A binder for this site on the bacterial large ribosomal RNA subunit accumulation protein YceD faces a mixed chemical problem. A helix presents a tryptophan and a leucine among charged lysine and glutamate side chains, so a partner has to cover greasy surface while accommodating polar groups that would otherwise sit in water.

The target sequence is: MSYGPLPKKIEPRKLAEWETALAGTAAIAAMPRLASNLVTDEGVVDVDLQFAKDEQNLCILTGHAHGSVLMTCQRCLEPVKVDVNAEFNLAVALTDEQAKHLPRSYDPLIIETDEIELLPVIEDELMLSLPLVPYHDDCSIQTSFGDAETARTQEEKPNPFSVLAQLKKADKS

The binder is a nanobody, which starts as: QLQLVESGGGLVQAGGSMRLSCAASRNLSNYPMGWHRQAPGKQRELVAKIKDGVPSYADSVKGRFTISRDNTKNTVYLQMNSLKVEDTAVYYCAALDMADFESYWGQGTQVTVSS

Modelled complex:
């Protein structure tokens, strides 16, 4: 497996014929559709891809992309860290009609030309891996109790990432 | 112009051995190079490749075939041992340019394994 910069453009069928592996990082800022779902476009996602032909001689792309992103918590409206883990299990199809006949174990990758851009493919799978309703594991829509530690226990643990508009500053915990 | 020229094919009995050679017209040490084969009525398949000195093999040939590269002679070899009738195919040498993903192919050499 080769680790290095990911190519911007690829030919999936040629890569599958050579059973090529690609590994590297993708900047979130280079994936604007993904970034539009996030609080910030800072950061990278680690990507590992394997092209191959399967038993039926279909050109397939398998692999993983993983990283951490910030989304808006739908409970407290503050940023929440979301770990993303996209899995690739795609089969190349040249037309919508061919895609309809792919084995149901694959998602189709429809290509109209031999050459395509790689990042949009990665971006699509990452977007599918985002939670529909992100929220902190332990947060509340109101927290105006004073120090109800005298009474509450609900859980003051390692501080979640505290964020008051400065999400790029890592807090110390 | 890049040219790849295979040699070494022919007829061999099952259980026998054969060595294919592929001479390149220029230095391809930075290119993945490999051997693909196409049996009658089947699609071409990757048999063995070598990239950055690391070989890899199709499951059907592991333990029987060995790919090696001599960069001083710009030559890639495929040593095929314990040959089976199902290894009968046209064998193609190929190189992959990782910059633009173009493949360069030799003319092919017939390997026929008889029982």
């Amino acid at each position: 497996m080769s680790y290095g910069p990911l190519p911007k453009k690829i030919e999936p069928r040629k890569l599958a014929e050579w059973e090529t592996a690609l590994a590297g990082t993708a900047a979130i800022a280079a994936m604007p559709r993904l970034a539009s779902n996030l609080v910030t476009d800072e950061g990278v996602v680690d990507v590992d891809l394997q092209f191959a032909k399967d038993e039926q001689n279909l050109c397939i792309l398998t692999g993983h992309a993983h990283g951490s992103v910030l989304m808006t918590c739908q409970r407290c409206l503050e940023p929440v860290k979301v770990d993303v883990n996209a899995e690739f299990n795609l089969a190349v199809a040249l037309t919508d009609e061919q895609a309809k006949h792919l084995p149901r174990s694959y998602d189709p990758l429809i290509i109209e030309t031999d050459e395509i851009e790689l990042l949009p493919v990665i971006e699509d799978e990452l977007m599918l891996s985002l939670p529909l309703v992100p929220y902190h594991d332990d947060c509340s829509i109101q927290t105006s109790f004073g120090d109800a530690e005298t009474a509450r226990t609900q859980e003051e643990k390692p501080n979640p990432f505290s964020v008051l508009a400065q999400l790029k500053k890592a807090d110390k915990s | 112009q890049l040219q790849l020229v295979e040699s070494g094919g022919g007829l061999v009995q099952a259980g026998g051995s054969m060595r294919l050679s592929c001479a390149a017209s220029r230095n391809l040490s930075n290119y993945p190079m490999g051997w693909h084969r196409q049996a009658p009525g089947k699609q071409r398949e990757l048999v063995a490749k070598i990239k950055d000195g690391v070989p890899s093999y199709a499951d059907s040939v592991k333990g029987r075939f060995t790919i090696s590269r001599d960069n001083t002679k710009n030559t890639v070899y495929l040593q095929m041992n314990s040959l089976k009738v199902e290894d009968t195919a046209v064998y193609y040498c190929a190189a992959l340019d990782m910059a633009d993903f173009e493949s360069y192919w030799g003319q092919g050499t017939q390997v026929t394994v008889s029982s």

All structures and binding changes here are computational predictions rather than experimental observations. Residues are numbered sequentially along each chain, not by an antibody scheme.

In the starting model, binder H36, L46, K49, A94 and L96 surround target W18, and binder S103 hydrogen bonds to it. In the CDR3 loop, F101 rests on target I10 and L15, while E102 forms a salt bridge with target K14. Framework R44 pairs with target E17. Each trial mutates the best nanobody so far, called the template.

Trial 1, F101->R, is predicted to be severely damaging. The phenylalanine covers target I10 and L15, and the arginine variant cannot be placed on the target with confidence. A charged group is probably a poor substitute against these hydrocarbon side chains. The starting design remains the template.

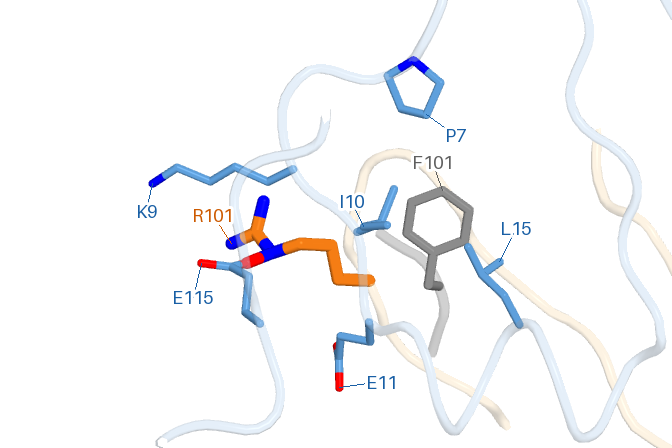
F101->R near target I10, E11 and L15, with the old side chain in gray, the new one in orange and target residues in blue. Throughout, dashed lines are the polar contacts of just the one model drawn; the text goes by what most predictions agree on, which may be fewer bonds.

Trial 2 combines P32->Y/L96->V/F101->E/E102->F and gives a far poorer predicted binder. In the template, P32 grazes target W18, L96 packs against it, F101 covers target I10 and L15, and E102 pairs with target K14. No reliable binding geometry emerges for the variant. Putting charge on the hydrophobic patch again is a plausible cause, but any of the four mutations could contribute.

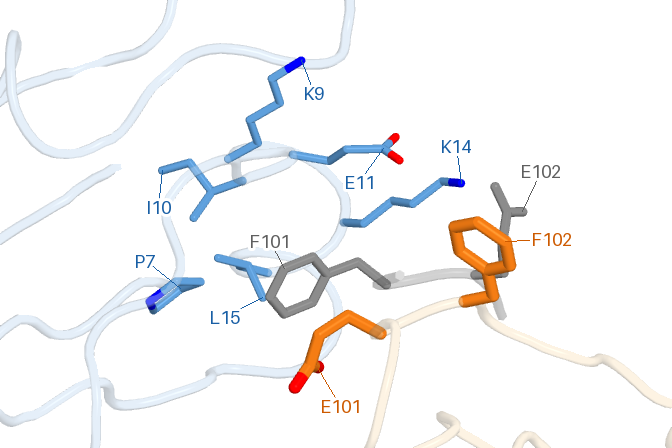
F101->E/E102->F laid onto the template's pose, near target I10, K14 and L15.

In trial 3, L28->I/S103->D is predicted to be advantageous. Binder position 28, in CDR1, has no lasting target contact with either residue. At 103, aspartate keeps serine's hydrogen bond to target W18, packs against target K14 and W18, and forms a salt bridge with that lysine, which binder E102 gives up. Binder F101 also trades target I10 for L22, and binder K49 stops packing on the tryptophan. A carboxylate serving both a lysine and an indole likely explains the gain, although it is not tested alone. Both mutations enter the template.

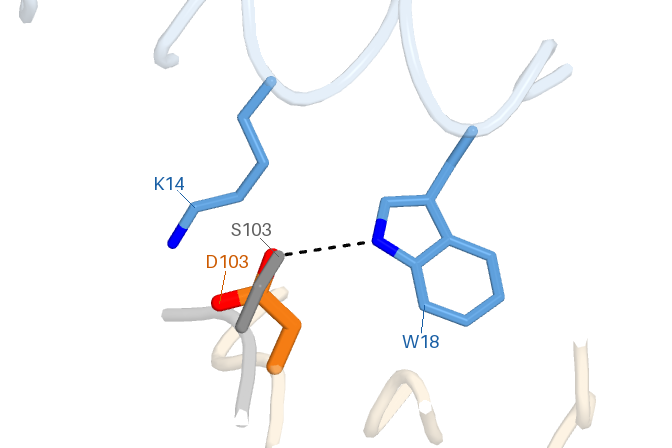
S103->D with target K14 and W18.

Trial 4, V54->T/S56->D/F101->L/E102->Q, is expected to help. Binder L101 keeps the packing on target P7 and L15 and the backbone hydrogen bond to K14, while touching I10 in place of L22. Binder Q102 only brushes target E11 and K14, much as the glutamate brushed K14. In CDR2, position 54 still makes no steady contact, and D56 comes near the like charge of target E19, which would ordinarily be unfavorable. The contacts do not single out a cause, and all four mutations are carried forward.

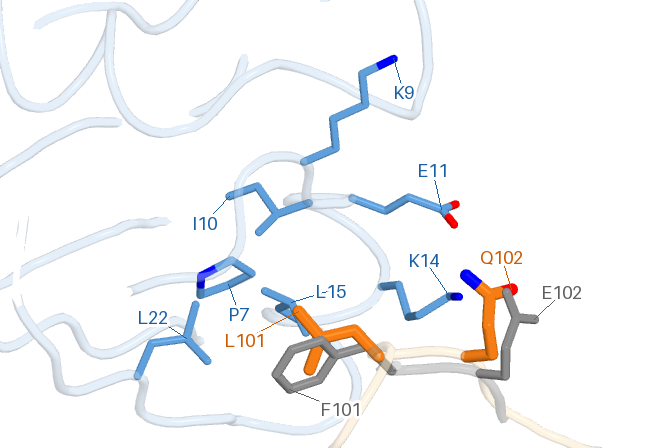
F101->L/E102->Q among target P7, I10, E11, K14, L15 and L22.

With P32->V/G34->L/D56->K/A95->R, trial 5 is predicted to destabilize the complex greatly. Lysine at binder position 56 could in principle turn repulsion from target E19 into attraction, but there is no trustworthy pose to show it. Binder P32, G34 and A95 all lightly touch target W18, so larger residues may crowd its ring. The template is unchanged.

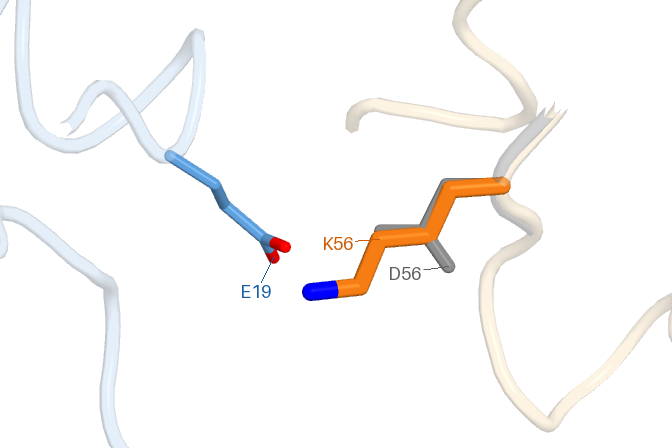
D56->K laid onto the template's pose, beside target E19.

Trial 6 makes the single mutation L101->Q, which is expected to hurt. Glutamine still lies against target I10 and L15 and keeps the backbone hydrogen bond to K14. It even adds a hydrogen bond to the backbone of target E11, but loses the packing on P7. An amide must shed water to enter a greasy patch, and the new bond apparently does not repay that cost. Leucine stays.

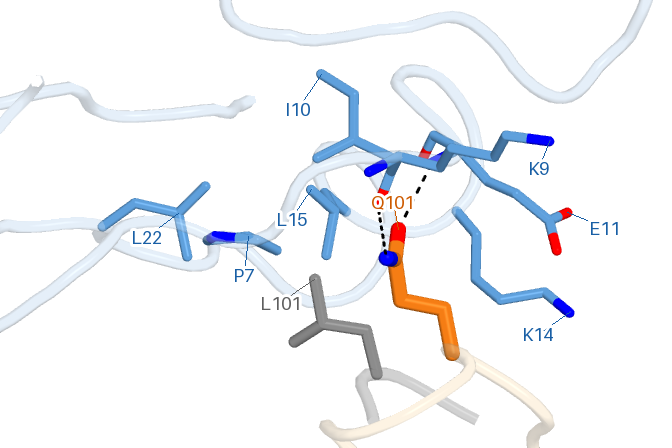
L101->Q near target P7, I10, E11, K14 and L15.

In trial 7, P32->R is predicted to be tolerated, with about the same binding as the template. Arginine reaches from CDR1 to pack on target W18, which proline scarcely touches. The added contact may be offset by the cost of bringing a charged, flexible chain into the interface. The mutation is not kept.

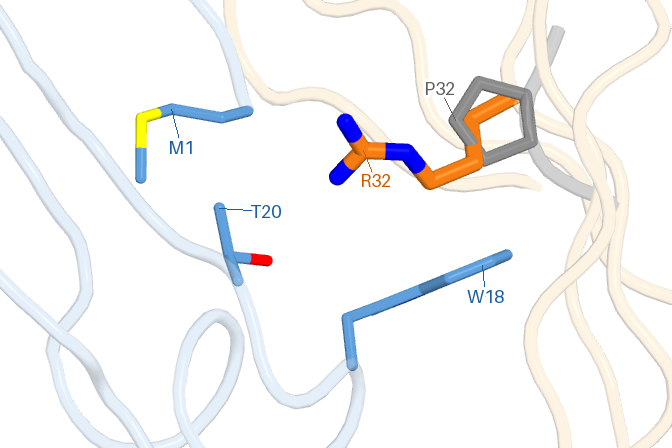
P32->R with target M1, W18 and T20.

Trial 8, M98->N, yields a much poorer predicted binder. The CDR3 methionine packs against target T20, whereas the shorter, polar asparagine hardly reaches it. The effects spread: binder H36 loses its packing on target W18, R44 its salt bridge to E17, and L46 its packing on E19. New contacts from binder P32 to target W18, and from binder K49 and K51 to target E19, do not compensate. Methionine, which is retained, may help set the angle at which the nanobody sits.

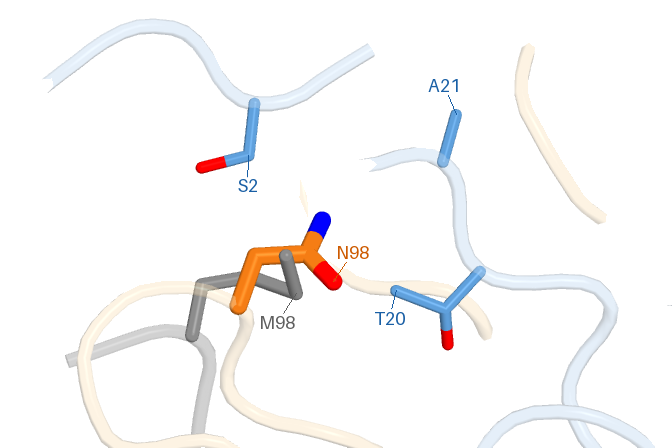
M98->N beside target S2, T20 and A21.

Trial 9 introduces A95->F/L96->W and is expected to hurt badly. Binder L96 already packs on target W18, with A95 at the fringe of that contact, and the variant has no dependable bound arrangement. Adjacent aromatic rings may take up the tryptophan's space or distort the base of CDR3. Neither is adopted.

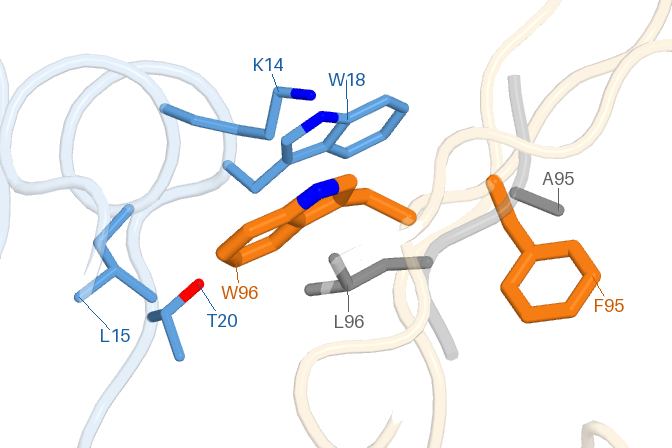
A95->F/L96->W near target K14, L15, W18 and T20.

In trial 10, A94->V is predicted to be strongly damaging. Valine packs on target W18 as alanine does, yet binder H36, R44 and L46 lose the same contacts as in trial 8. Binder P32 now meets the tryptophan, and binder K49 and K51 hydrogen bond to the backbone of target E17 and E19, respectively. The likely reading is that even two extra methyl groups shift the target helix off its framework contacts, so alanine stays.

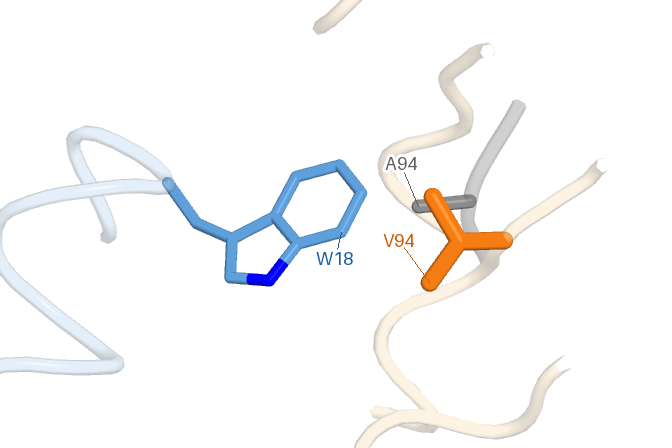
A94->V against target W18.

Trial 11, D103->W, is predicted to destabilize the complex severely. The aspartate holds target K14 by a salt bridge and W18 by a hydrogen bond, and packs on both. How the variant would sit is uncertain, but tryptophan cannot supply the charge and is probably too large for the space. The template keeps D103.

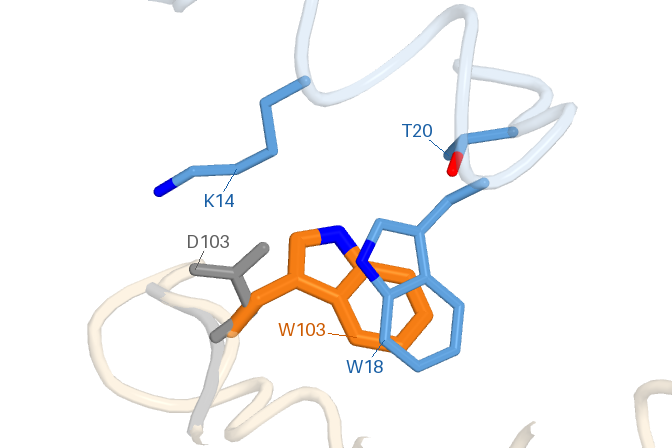
D103->W laid onto the template's pose, with target K14, W18 and T20.

Trial 12 makes P32->Q and gives a better predicted binder. Glutamine turns proline's glancing touch on target W18 into packing. Arginine makes that contact too without a gain, so packing alone does not explain the result. Perhaps a shorter, neutral chain settles beside the ring at lower cost. Q32 joins the template.

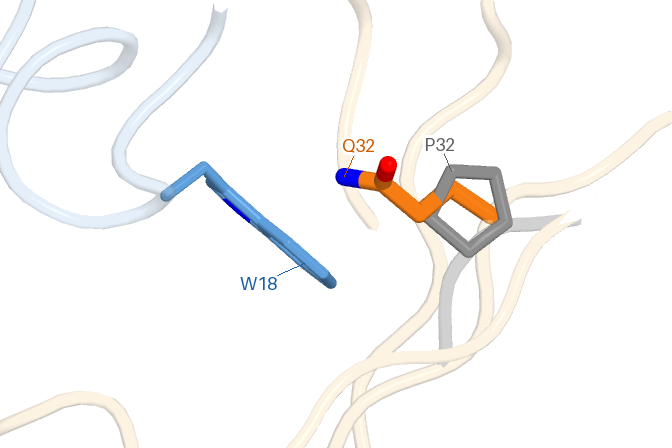
P32->Q against target W18.

In trial 13, G34->F/A95->Q/L96->M/Q102->E is expected to hurt greatly. Binder G34 and A95 lie at the edge of target W18, binder L96 packs on it, and binder Q102 skims target K14. The variant finds no convincing pose. Crowding around the tryptophan is a reasonable suspicion, although the mutations cannot be judged separately, and none is kept.

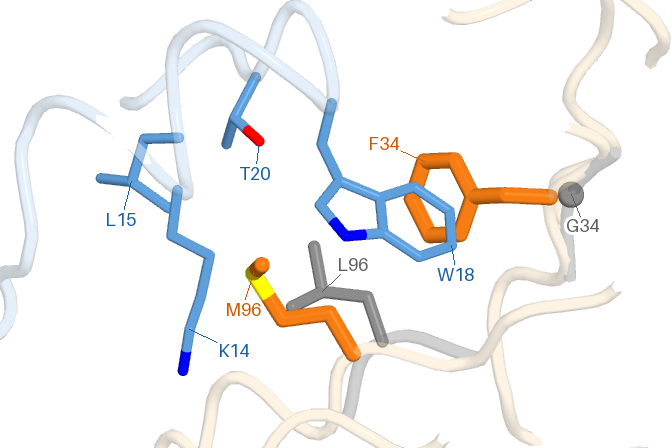
G34->F/L96->M laid onto the template's pose, near target K14, L15, W18 and T20.

Trial 14, G34->L/L96->K, produces a far poorer predicted binder. It adds bulk where glycine just touches target W18 and puts a charge where leucine packs on the ring. Either could spoil the pocket, and without a credible model of the complex their effects stay unresolved. The template stands.

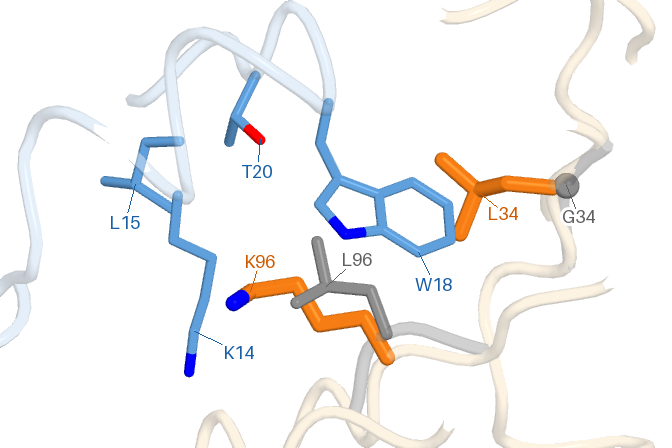
G34->L/L96->K laid onto the template's pose, near target K14, L15, W18 and T20.

Trial 15 tests G34->I alone, and it is predicted to be highly damaging. Glycine makes only marginal contact with target W18, yet replacing it is enough to leave the binding geometry undefined. Its value probably lies in the room it leaves, or in the backbone shape it allows. This fits the earlier variants carrying leucine or phenylalanine here, and glycine is retained.

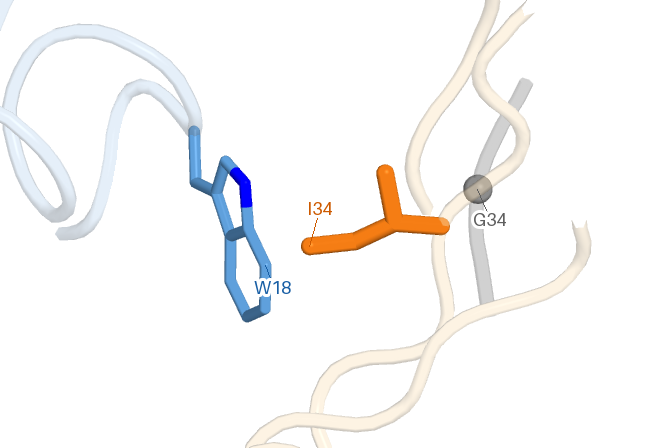
G34->I beside target W18.

In trial 16, L101->Y is predicted to be tolerated, with essentially no change. Tyrosine preserves the packing on target P7 and L15 and the backbone hydrogen bond to K14, and also reaches L22. This patch seems to accept aromatic and aliphatic side chains alike, with no clear reward for extra size. Leucine remains in the template.

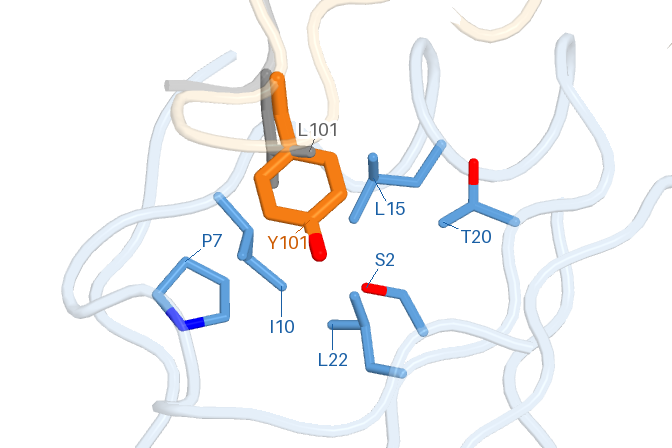
L101->Y among target P7, I10, L15 and L22.

Trial 17, L96->M/D103->I, is predicted to destabilize the complex substantially. Methionine keeps leucine's contact with target W18 and adds L15, while isoleucine still packs on target K14 and W18. However, the aspartate's salt bridge and hydrogen bond are gone. Binder L101 also loses its backbone hydrogen bond to target K14, and binder W105 its packing on target E17. The missing polar interactions are the likeliest cause, though methionine may share the blame. Both mutations are dropped.

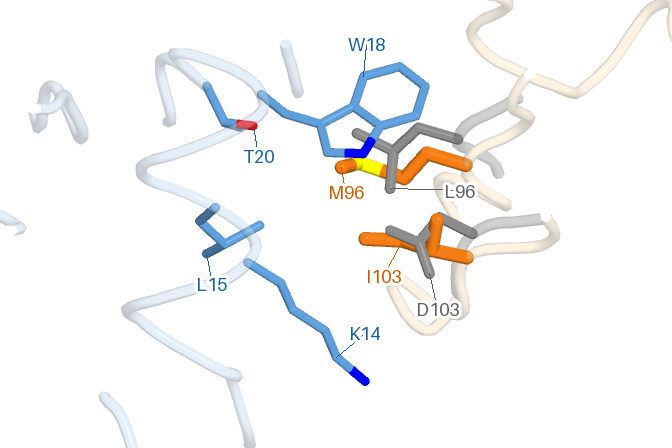
L96->M/D103->I with target K14, L15, W18 and T20.

Trial 18 combines G34->I/A95->R/L101->V/D103->M and is expected to hurt severely. It enlarges two small residues bordering target W18, shortens the leucine lying on target P7 and L15, and removes the carboxylate paired with target K14. The variant cannot be positioned reliably. G34->I is already highly damaging alone in the predictions, so little can be inferred about the other three, and the template is unchanged.

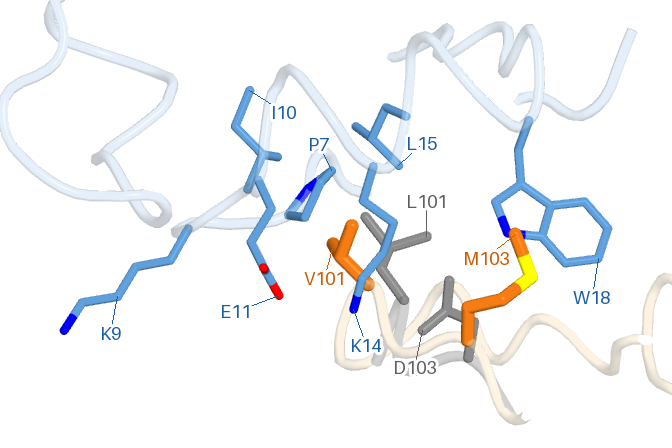
L101->V/D103->M laid onto the template's pose, near target P7, K14, L15 and W18.

The best design overall is the template from trial 12, carrying L28->I/P32->Q/V54->T/S56->D/F101->L/E102->Q/S103->D. It is a far better predicted binder than the start, and its interface is modelled with confidence.

Its sequence is: QLQLVESGGGLVQAGGSMRLSCAASRNISNYQMGWHRQAPGKQRELVAKIKDGTPDYADSVKGRFTISRDNTKNTVYLQMNSLKVEDTAVYYCAALDMADLQDYWGQGTQVTVSS

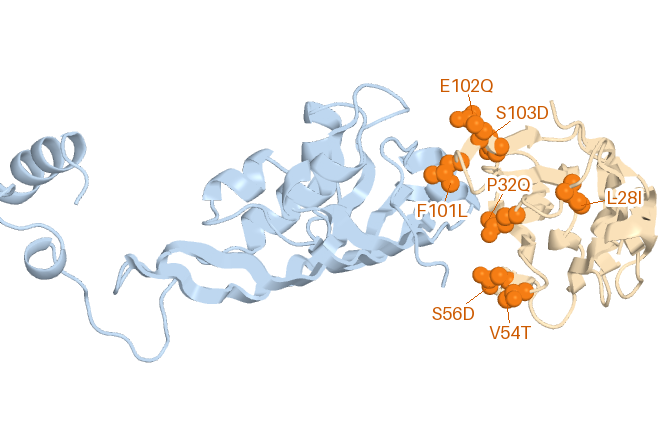
The whole final complex, with the target in pale blue, the binder in pale orange and the side chains that differ from the start as orange spheres.

The predictions favor a binder that fits closely around target W18. Binder Q32, H36, A94, L96 and D103 pack on that residue, with neutral glutamine preferred to proline or arginine at 32. Position 34 is best left as glycine and 94 as alanine. Leucine at 96 and alanine at 95 are the safe choices, though their replacements are only tested alongside other mutations.

Around this pocket, the predictions favor matched polar partners: aspartate at binder position 103 for target K14 and W18, binder R44 for target E17, binder K49 for the backbone of target W18 and E19, and binder Q43 for target K53. Framework L46 and W105 add packing on target E19 and E17. Binder position 101 is best served by a largely hydrophobic side chain, such as leucine or tyrosine, over target P7 and L15, and position 98 by methionine rather than asparagine. The changes to avoid are added bulk at 34 or 94, a charge or amide at 101, and a hydrophobic replacement for the carboxylate at 103.